Biochemist: The target is a transposase from Pseudomonas.

Target sequence: MPQERRSYSKSFKAQVIAECAQPDTSIANVALTHNLNANLVHKWIRVHAQKNLTLQTAFIPVKTPPPVP

Starting minibinder: MSLFEFFERITELADAKYGEDAVDSIMQESWLRAGYSPSGLSFPYFVEFFRDLGISARDARRLLRRIFSRRGRASEADVEEFRRLLARQ

Here is the predicted structure of the unmutated complex.
């Protein structure tokens, strides 16, 4: 196991993700503001989107339905 | 695959082994130690990241030099090599 390290709270991650969702923002700028590795922020966004996609995929079709005959 | 895609693939593997919270901390600490850059995908960062996952510096540099000599283009073989190195931890 790697060395013991501090974890980030769910609320802090959610705040950072929400900041990235704002118009005219960049992930790099948000990460810089928080002194965070930009790739960590990318990971948080990806993991969050995967969870939302998993929940949404139970409903969302894979492709458009064919035309009605 | 791009260097970004490679990083995504290997962090998923690391998450599976050590848990998301531990890997988050490693990603941040290794980036700070490597003299961070805005991209976060530098050779020194990857070496520190691999080391904090328990992979020897020698093994890390061998794999990473292969990828970086190809202008950051990685392959499935590179991801599998990482998997083998990680499993030995």
């Amino acid at each position: 196991m790697p060395q013991e390290r501090r974890s980030y709270s769910k609320s802090f991650k959610a705040q950072v993700i929400a900041e990235c969702a704002q118009p005219d923002t960049s992930i790099a700028n948000v990460a810089l503001t928080h002194n965070l590795n930009a790739n960590l922020v990318h990971k948080w966004i990806r993991v969050h989107a995967q969870k939302n996609l998993t929940l949404q995929t139970a409903f969302i079709p894979v492709k458009t339905p064919p035309p009605v005959p | 695959m791009s260097l970004f895609e490679f990083f995504e693939r290997i962090t998923e593997l690391a998450d599976a082994k050590y848990g998301e919270d531990a890997v988050d901390s490693i990603m941040q600490e290794s980036w700070l130690r490597a003299g961070y850059s805005p991209s976060g995908l530098s050779f020194p960062y990857f070496v520190e990241f691999f080391r904090d996952l328990g992979i020897s510096a020698r093994d890390a540099r061998r794999l990473l030099r292969r990828i970086f000599s190809r202008r950051g283009r990685a392959s499935e073989a590179d991801v599998e090599e990482f998997r083998r190195l990680l499993a030995r931890q």

Structural biologist: All structures and outcomes here are computed predictions, untested by experiment.

Biochemist: In what direction, if any, does the binder edit R51L move binding?

Structural biologist: Predicted binding stays put, so the parent sequence stands. This helix 3 position makes no lasting target contact as arginine or leucine.

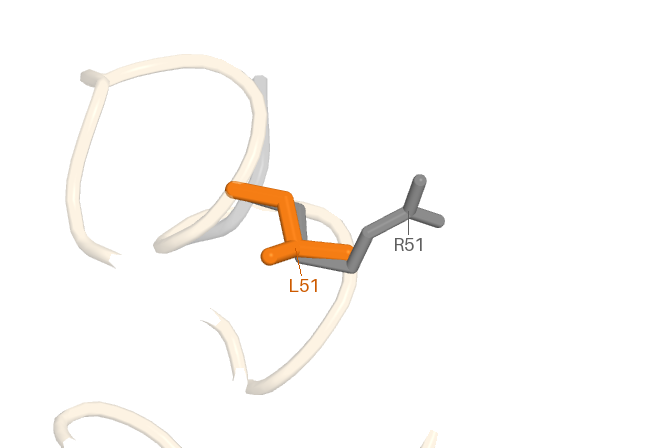
R51L, with no target residue near enough to draw; close-ups show old side chains in gray, new ones in orange and target residues in blue. Dashes in these pictures mark polar contacts in a single prediction; only those that persist from model to model count as bonds in the text.

Biochemist: Do D15E, D21E, Q28D and E76K together disrupt association?

Structural biologist: Yes, predicted association is disrupted. In helix 2, D28 still reaches target Y8 but loses glutamine's hydrogen bonds to the target backbone at N35 and N37. E21 loses the salt bridge to target K13, while E15 keeps the one to target K43. Either loss could matter, and this step cannot separate them.

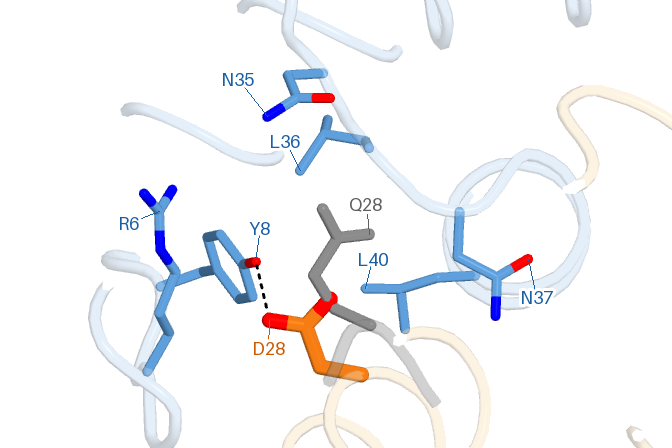
Q28D with target Y8, N35, L36 and N37.

Biochemist: Do D21S, D24V, Q28M and L53A make the binder stickier?

Structural biologist: No, it is predicted to be far less sticky, with no reliable placement. In the parent sequence, D24 pairs with target K13 and K43 and hydrogen-bonds to target W44. Valine can do neither, though removing the polar groups of binder D21 and Q28 may also contribute.

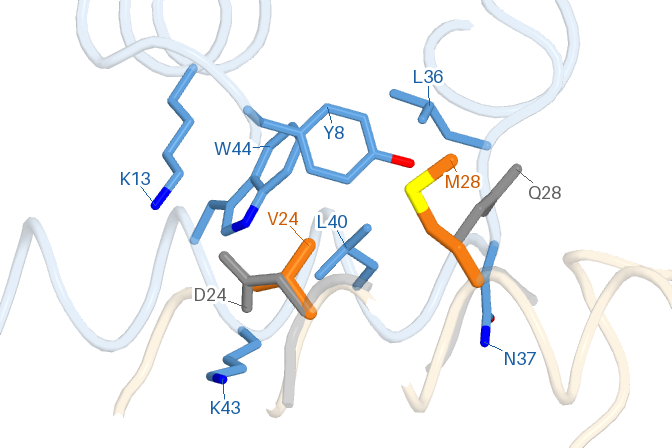
D24V and Q28M laid onto the parent sequence's pose, with target Y8, K13, N37, K43 and W44.

Biochemist: Is the variant with D21T, V23D, L32H and Y45Q an improvement?

Structural biologist: No, it is a large predicted setback, leaving the binding mode uncertain. The edits remove the charge facing target K13 and the tyrosine bonded to target N37, and alter two peripheral positions in helix 2. None can be blamed individually.

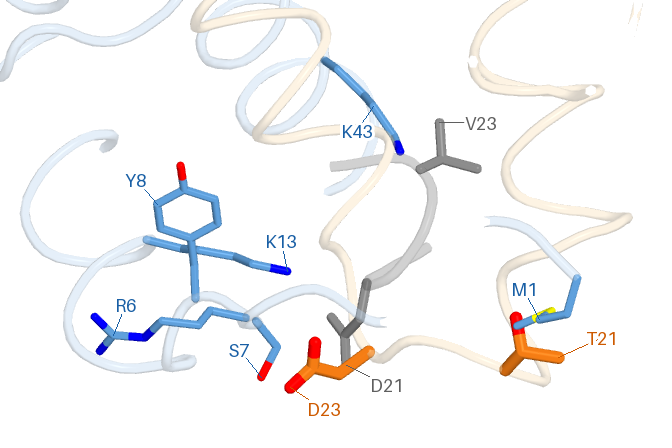
D21T and V23D laid onto the parent sequence's pose, with target Y8, K13 and K43.

Biochemist: Does V47L in the binder favor binding or disfavor it?

Structural biologist: Neither, the prediction suggests. Both hydrophobic side chains sit in helix 3 without steadily engaging the target.

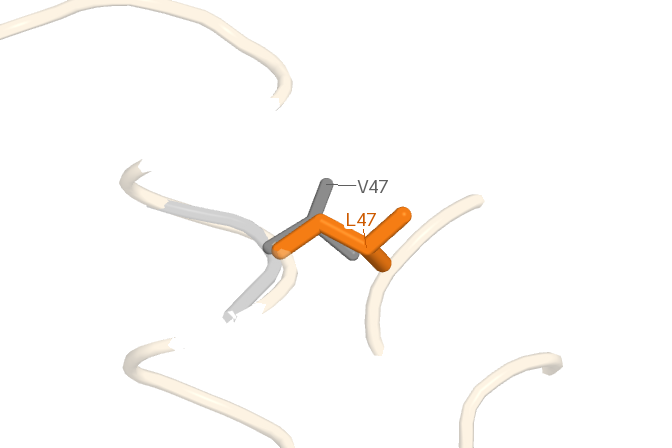
Binder V47L, with no target residue near enough to draw.

Biochemist: Which way, if any, does S25E move binding?

Structural biologist: It stays about level in the model. S25 in helix 2 rests against target R5 and hydrogen-bonds to the backbone of target R6. Glutamate only brushes them, so those contacts appear dispensable, and the complementary charge brings no evident gain.

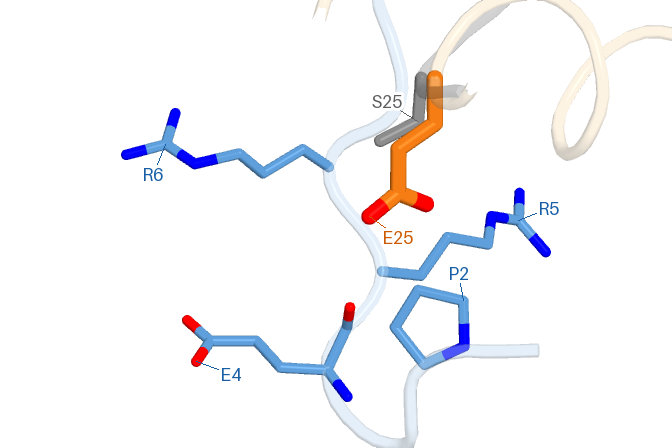
S25E with target E4, R5 and R6.

Biochemist: Does D52I disrupt association?

Structural biologist: No, predicted association is essentially unaffected. Neither residue at this helix 3 position holds a target contact. A backbone hydrogen bond from binder G40 to target N39 disappears without apparent cost.

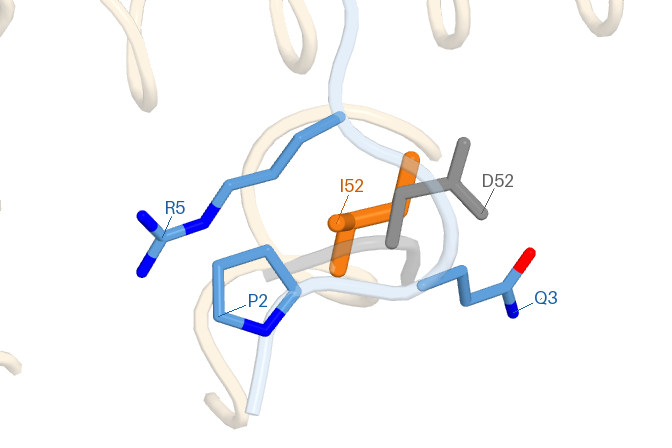
D52I with target P2, Q3 and R5.

Biochemist: Does S25Q make the binder stickier?

Structural biologist: No, it is modelled as about equally sticky. Glutamine keeps the hydrogen bond to the backbone of target R6 and lies against that residue. All three polar side chains seem to serve similarly here.

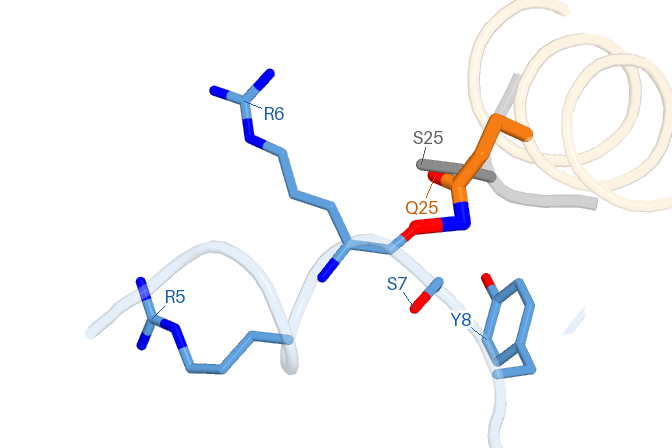
S25Q with target R5, R6, S7 and Y8.

Biochemist: Is W31V an improvement over the parent sequence?

Structural biologist: No, predicted binding is worse. The broad ring of W31 in helix 2 covers target N35, L36 and N37, whereas valine reaches only N37. That target loop probably needs a large surface to lie against.

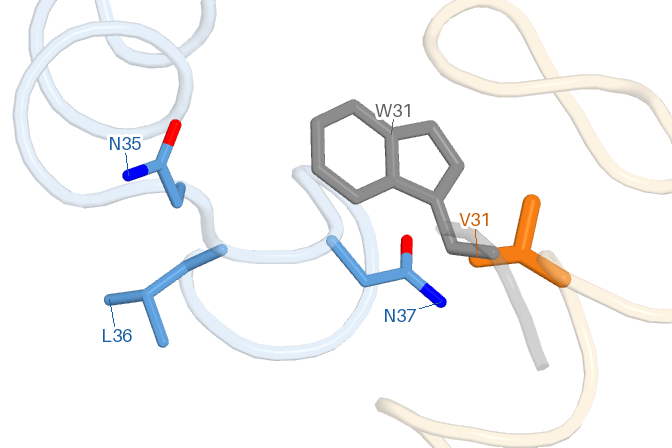
W31V with target N35, L36 and N37.

Biochemist: Does Q28L favor binding or disfavor it?

Structural biologist: It strongly disfavors predicted binding, and no dependable complex emerges. Leucine is similar in size but lacks the amide that bonds to the target backbone at N35 and N37. Since this is a lone edit, it suggests those bonds anchor the interface.

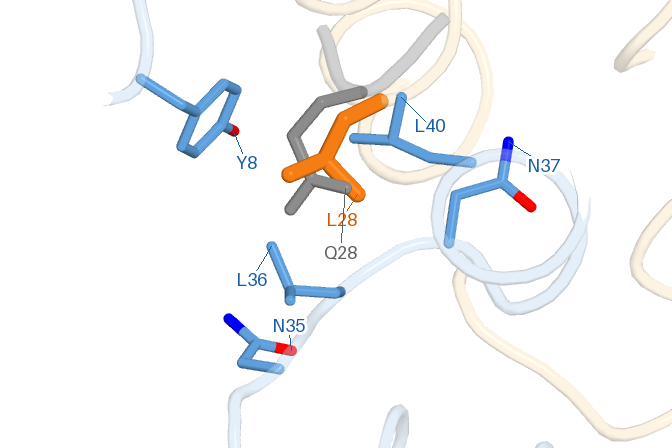
Q28L laid onto the parent sequence's pose, with target Y8, N35, L36 and N37.

Biochemist: In what direction do E12Q, W31S, Y45T and D52Q move binding?

Structural biologist: Downward, in the prediction. Q12 gives up the salt bridge to target R46, S31 covers only target N37, and T45 loses the hydrogen bond to that residue. A new bond from Q52 to target R5 does not appear to compensate. The reduced loop coverage echoes W31V, though its share is unknown.

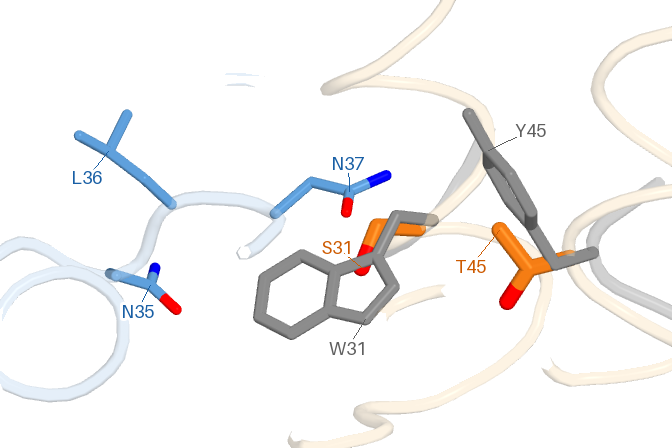
W31S and Y45T with target N35, L36 and N37.

Biochemist: Do D15E, M27V, L32I and L41A disrupt association?

Structural biologist: Yes, computed association weakens. In helix 2, V27 loses methionine's packing with target N39 and K43 and its backbone hydrogen bond to target N37. In the binder's loop, A41 scarcely reaches target N39. Two salt bridges elsewhere also go, so the smaller side chains may loosen the overall fit.

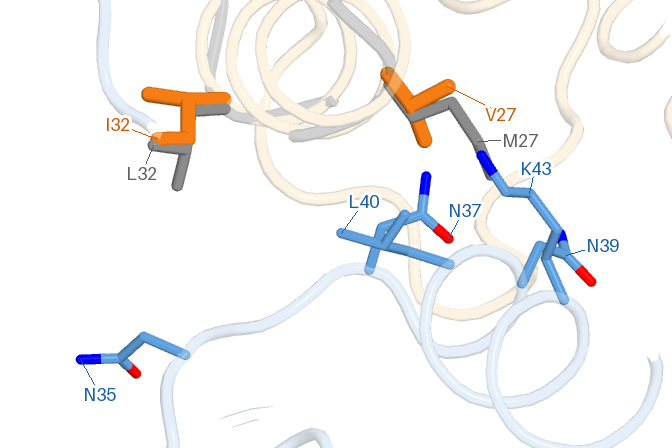
M27V and L32I with target N35, N37, N39, L40 and K43.

Biochemist: Do F4Y, E12P, D21N and E29I make the binder stickier?

Structural biologist: No, far less sticky by prediction, with no trustworthy docking. Acidic partners for target R46 and K13 are removed, and proline may distort helix 1. E29I replaces a residue that only grazes target R5. The individual effects are unresolved.

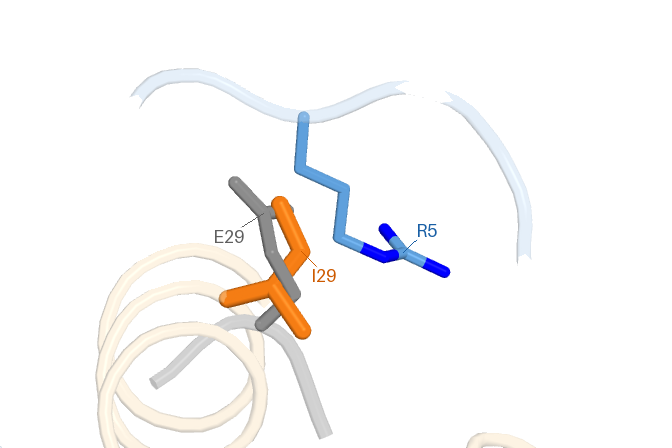
E29I laid onto the parent sequence's pose, with target R5.

Biochemist: Is M27H an improvement?

Structural biologist: No, modelled binding declines. Flexible methionine fits against target N39, L40 and K43, while histidine merely skims target N37. A rigid, more polar ring seems poorly suited to this space.

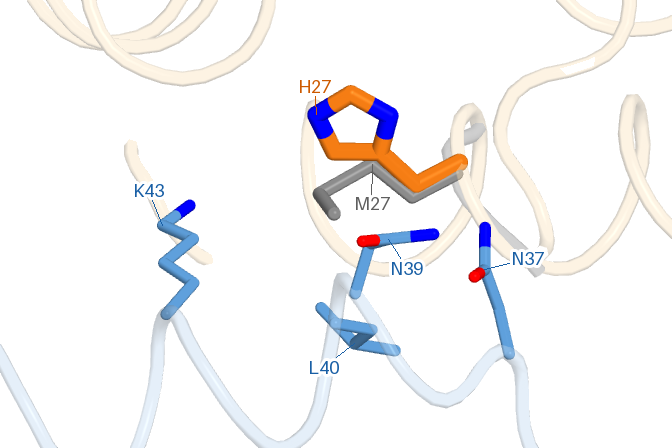
M27H with target N37, N39, L40 and K43.

Biochemist: Does F4Y favor binding or disfavor it?

Structural biologist: Neither, according to the model. In helix 1, phenylalanine's packing against target H42 gives way to a faint contact with target N39, apparently at little cost. The starting design is still the parent sequence.

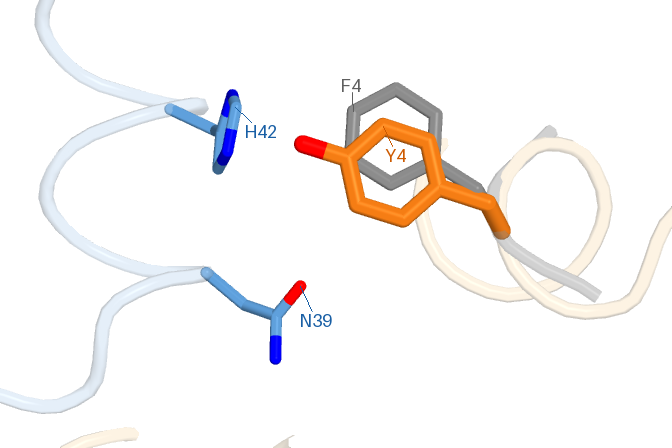
F4Y with target N39 and H42.

Biochemist: Which way do F7M, E20L, L41N and V47L move binding?

Structural biologist: Upward, in the prediction, and all four enter the parent sequence. Where E20 in helix 2 hardly met the target, L20 nestles against target V47 and makes a backbone hydrogen bond to target K43. N41 hydrogen-bonds to target N39, M7 keeps the packing there, and binder L47 has no stable contact. The new hydrophobic pairing plausibly helps, but this step does not isolate it.

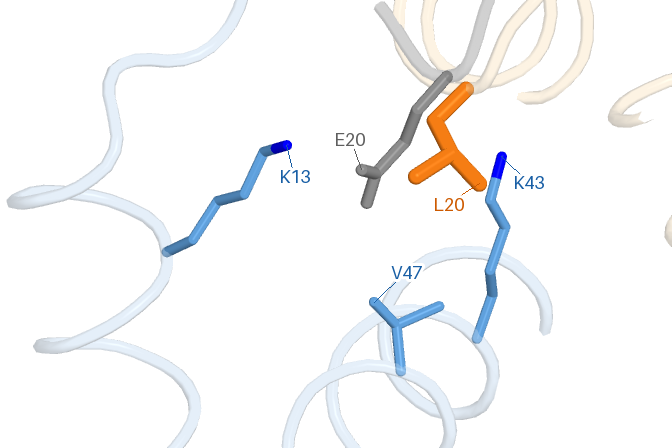
E20L with target K13, K43 and V47.

Biochemist: Does Y45L disrupt association?

Structural biologist: No, predicted association is promoted, and the edit is carried forward. Tyrosine in helix 3 hydrogen-bonds to target N37, whereas leucine only brushes target N37 and N39. Binder N41 also loses its bond to target N39. The contacts do not explain the gain.

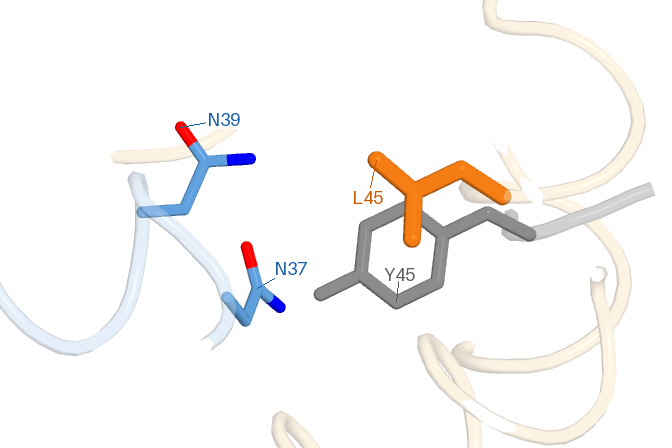
Y45L with target N37 and N39.

Biochemist: Does M7S make the binder stickier?

Structural biologist: No, it is expected to be far less sticky, and it cannot be placed with confidence. Phenylalanine and methionine both reach from helix 1 to target N39. Small, polar serine probably leaves a gap there, or weakens the binder's own packing.

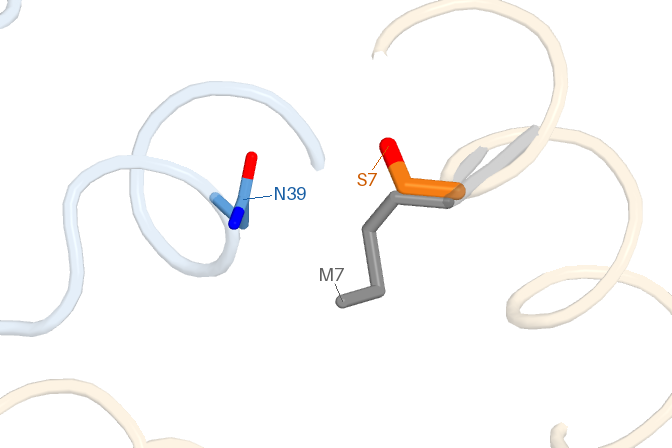
M7S laid onto the parent sequence's pose, with target N39.

Biochemist: Is the variant with L20Y, A22L, E29A and W31F an improvement?

Structural biologist: No, predicted binding is far worse, with no convincing bound arrangement. E29A removes a salt bridge that the parent sequence now makes with target R6, and W31F shrinks the ring covering the target loop. Larger residues at binder positions 20 and 22 might also crowd the interface. Any of these could contribute.

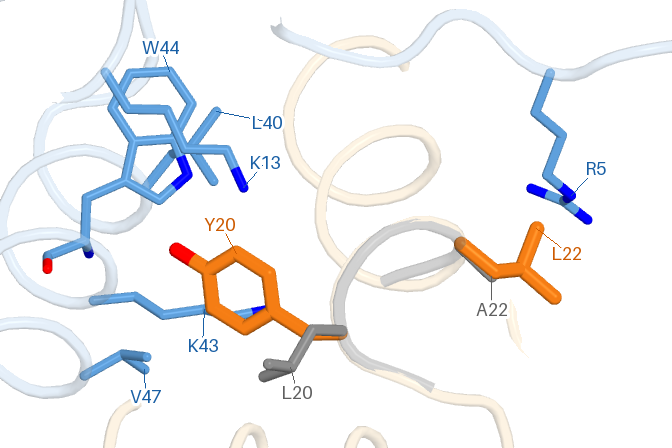
L20Y and A22L laid onto the parent sequence's pose, with target R5, K13, K43, W44 and V47.

Biochemist: Which design is best overall?

Structural biologist: The one carrying F7M, E20L, L41N, Y45L and V47L. It is predicted to bind far better than the start, with a confidently modelled interface.

Final sequence: MSLFEFMERITELADAKYGLDAVDSIMQESWLRAGYSPSGNSFPLFLEFFRDLGISARDARRLLRRIFSRRGRASEADVEEFRRLLARQ

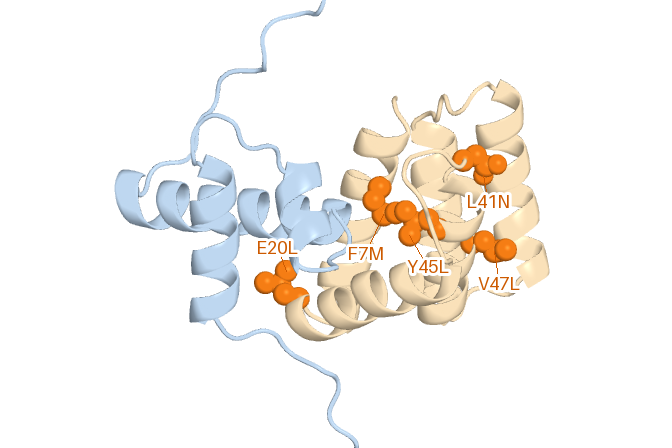
The final complex, with the target pale blue, the binder pale orange and side chains that differ from the start as orange spheres.

Biochemist: What does this target want from a binder?

Structural biologist: The predictions favor a close fit around target residues 35 to 40. Single edits give the clearest evidence: the binder does best with glutamine at 28 to bond to the loop backbone, broad tryptophan at 31, flexible methionine at 27, and a sizeable hydrophobic residue at 7. Leucine is preferred to tyrosine at binder position 45, and leucine at 20 may help by meeting target V47.

Around that center, the predictions favor acids facing the target's basic residues: binder E8 and E12 with target R46, D15 and D24 with target K43, D21 and D24 with target K13, and E29 with target R6. That support comes from contacts and combined edits, so it is less certain.

The changes to avoid are removing the amide at binder position 28, putting small residues at 7 or 31, putting histidine at 27 and, probably, stripping away those acids. The single edits tried at binder positions 4, 25, 47, 51 and 52 make little predicted difference.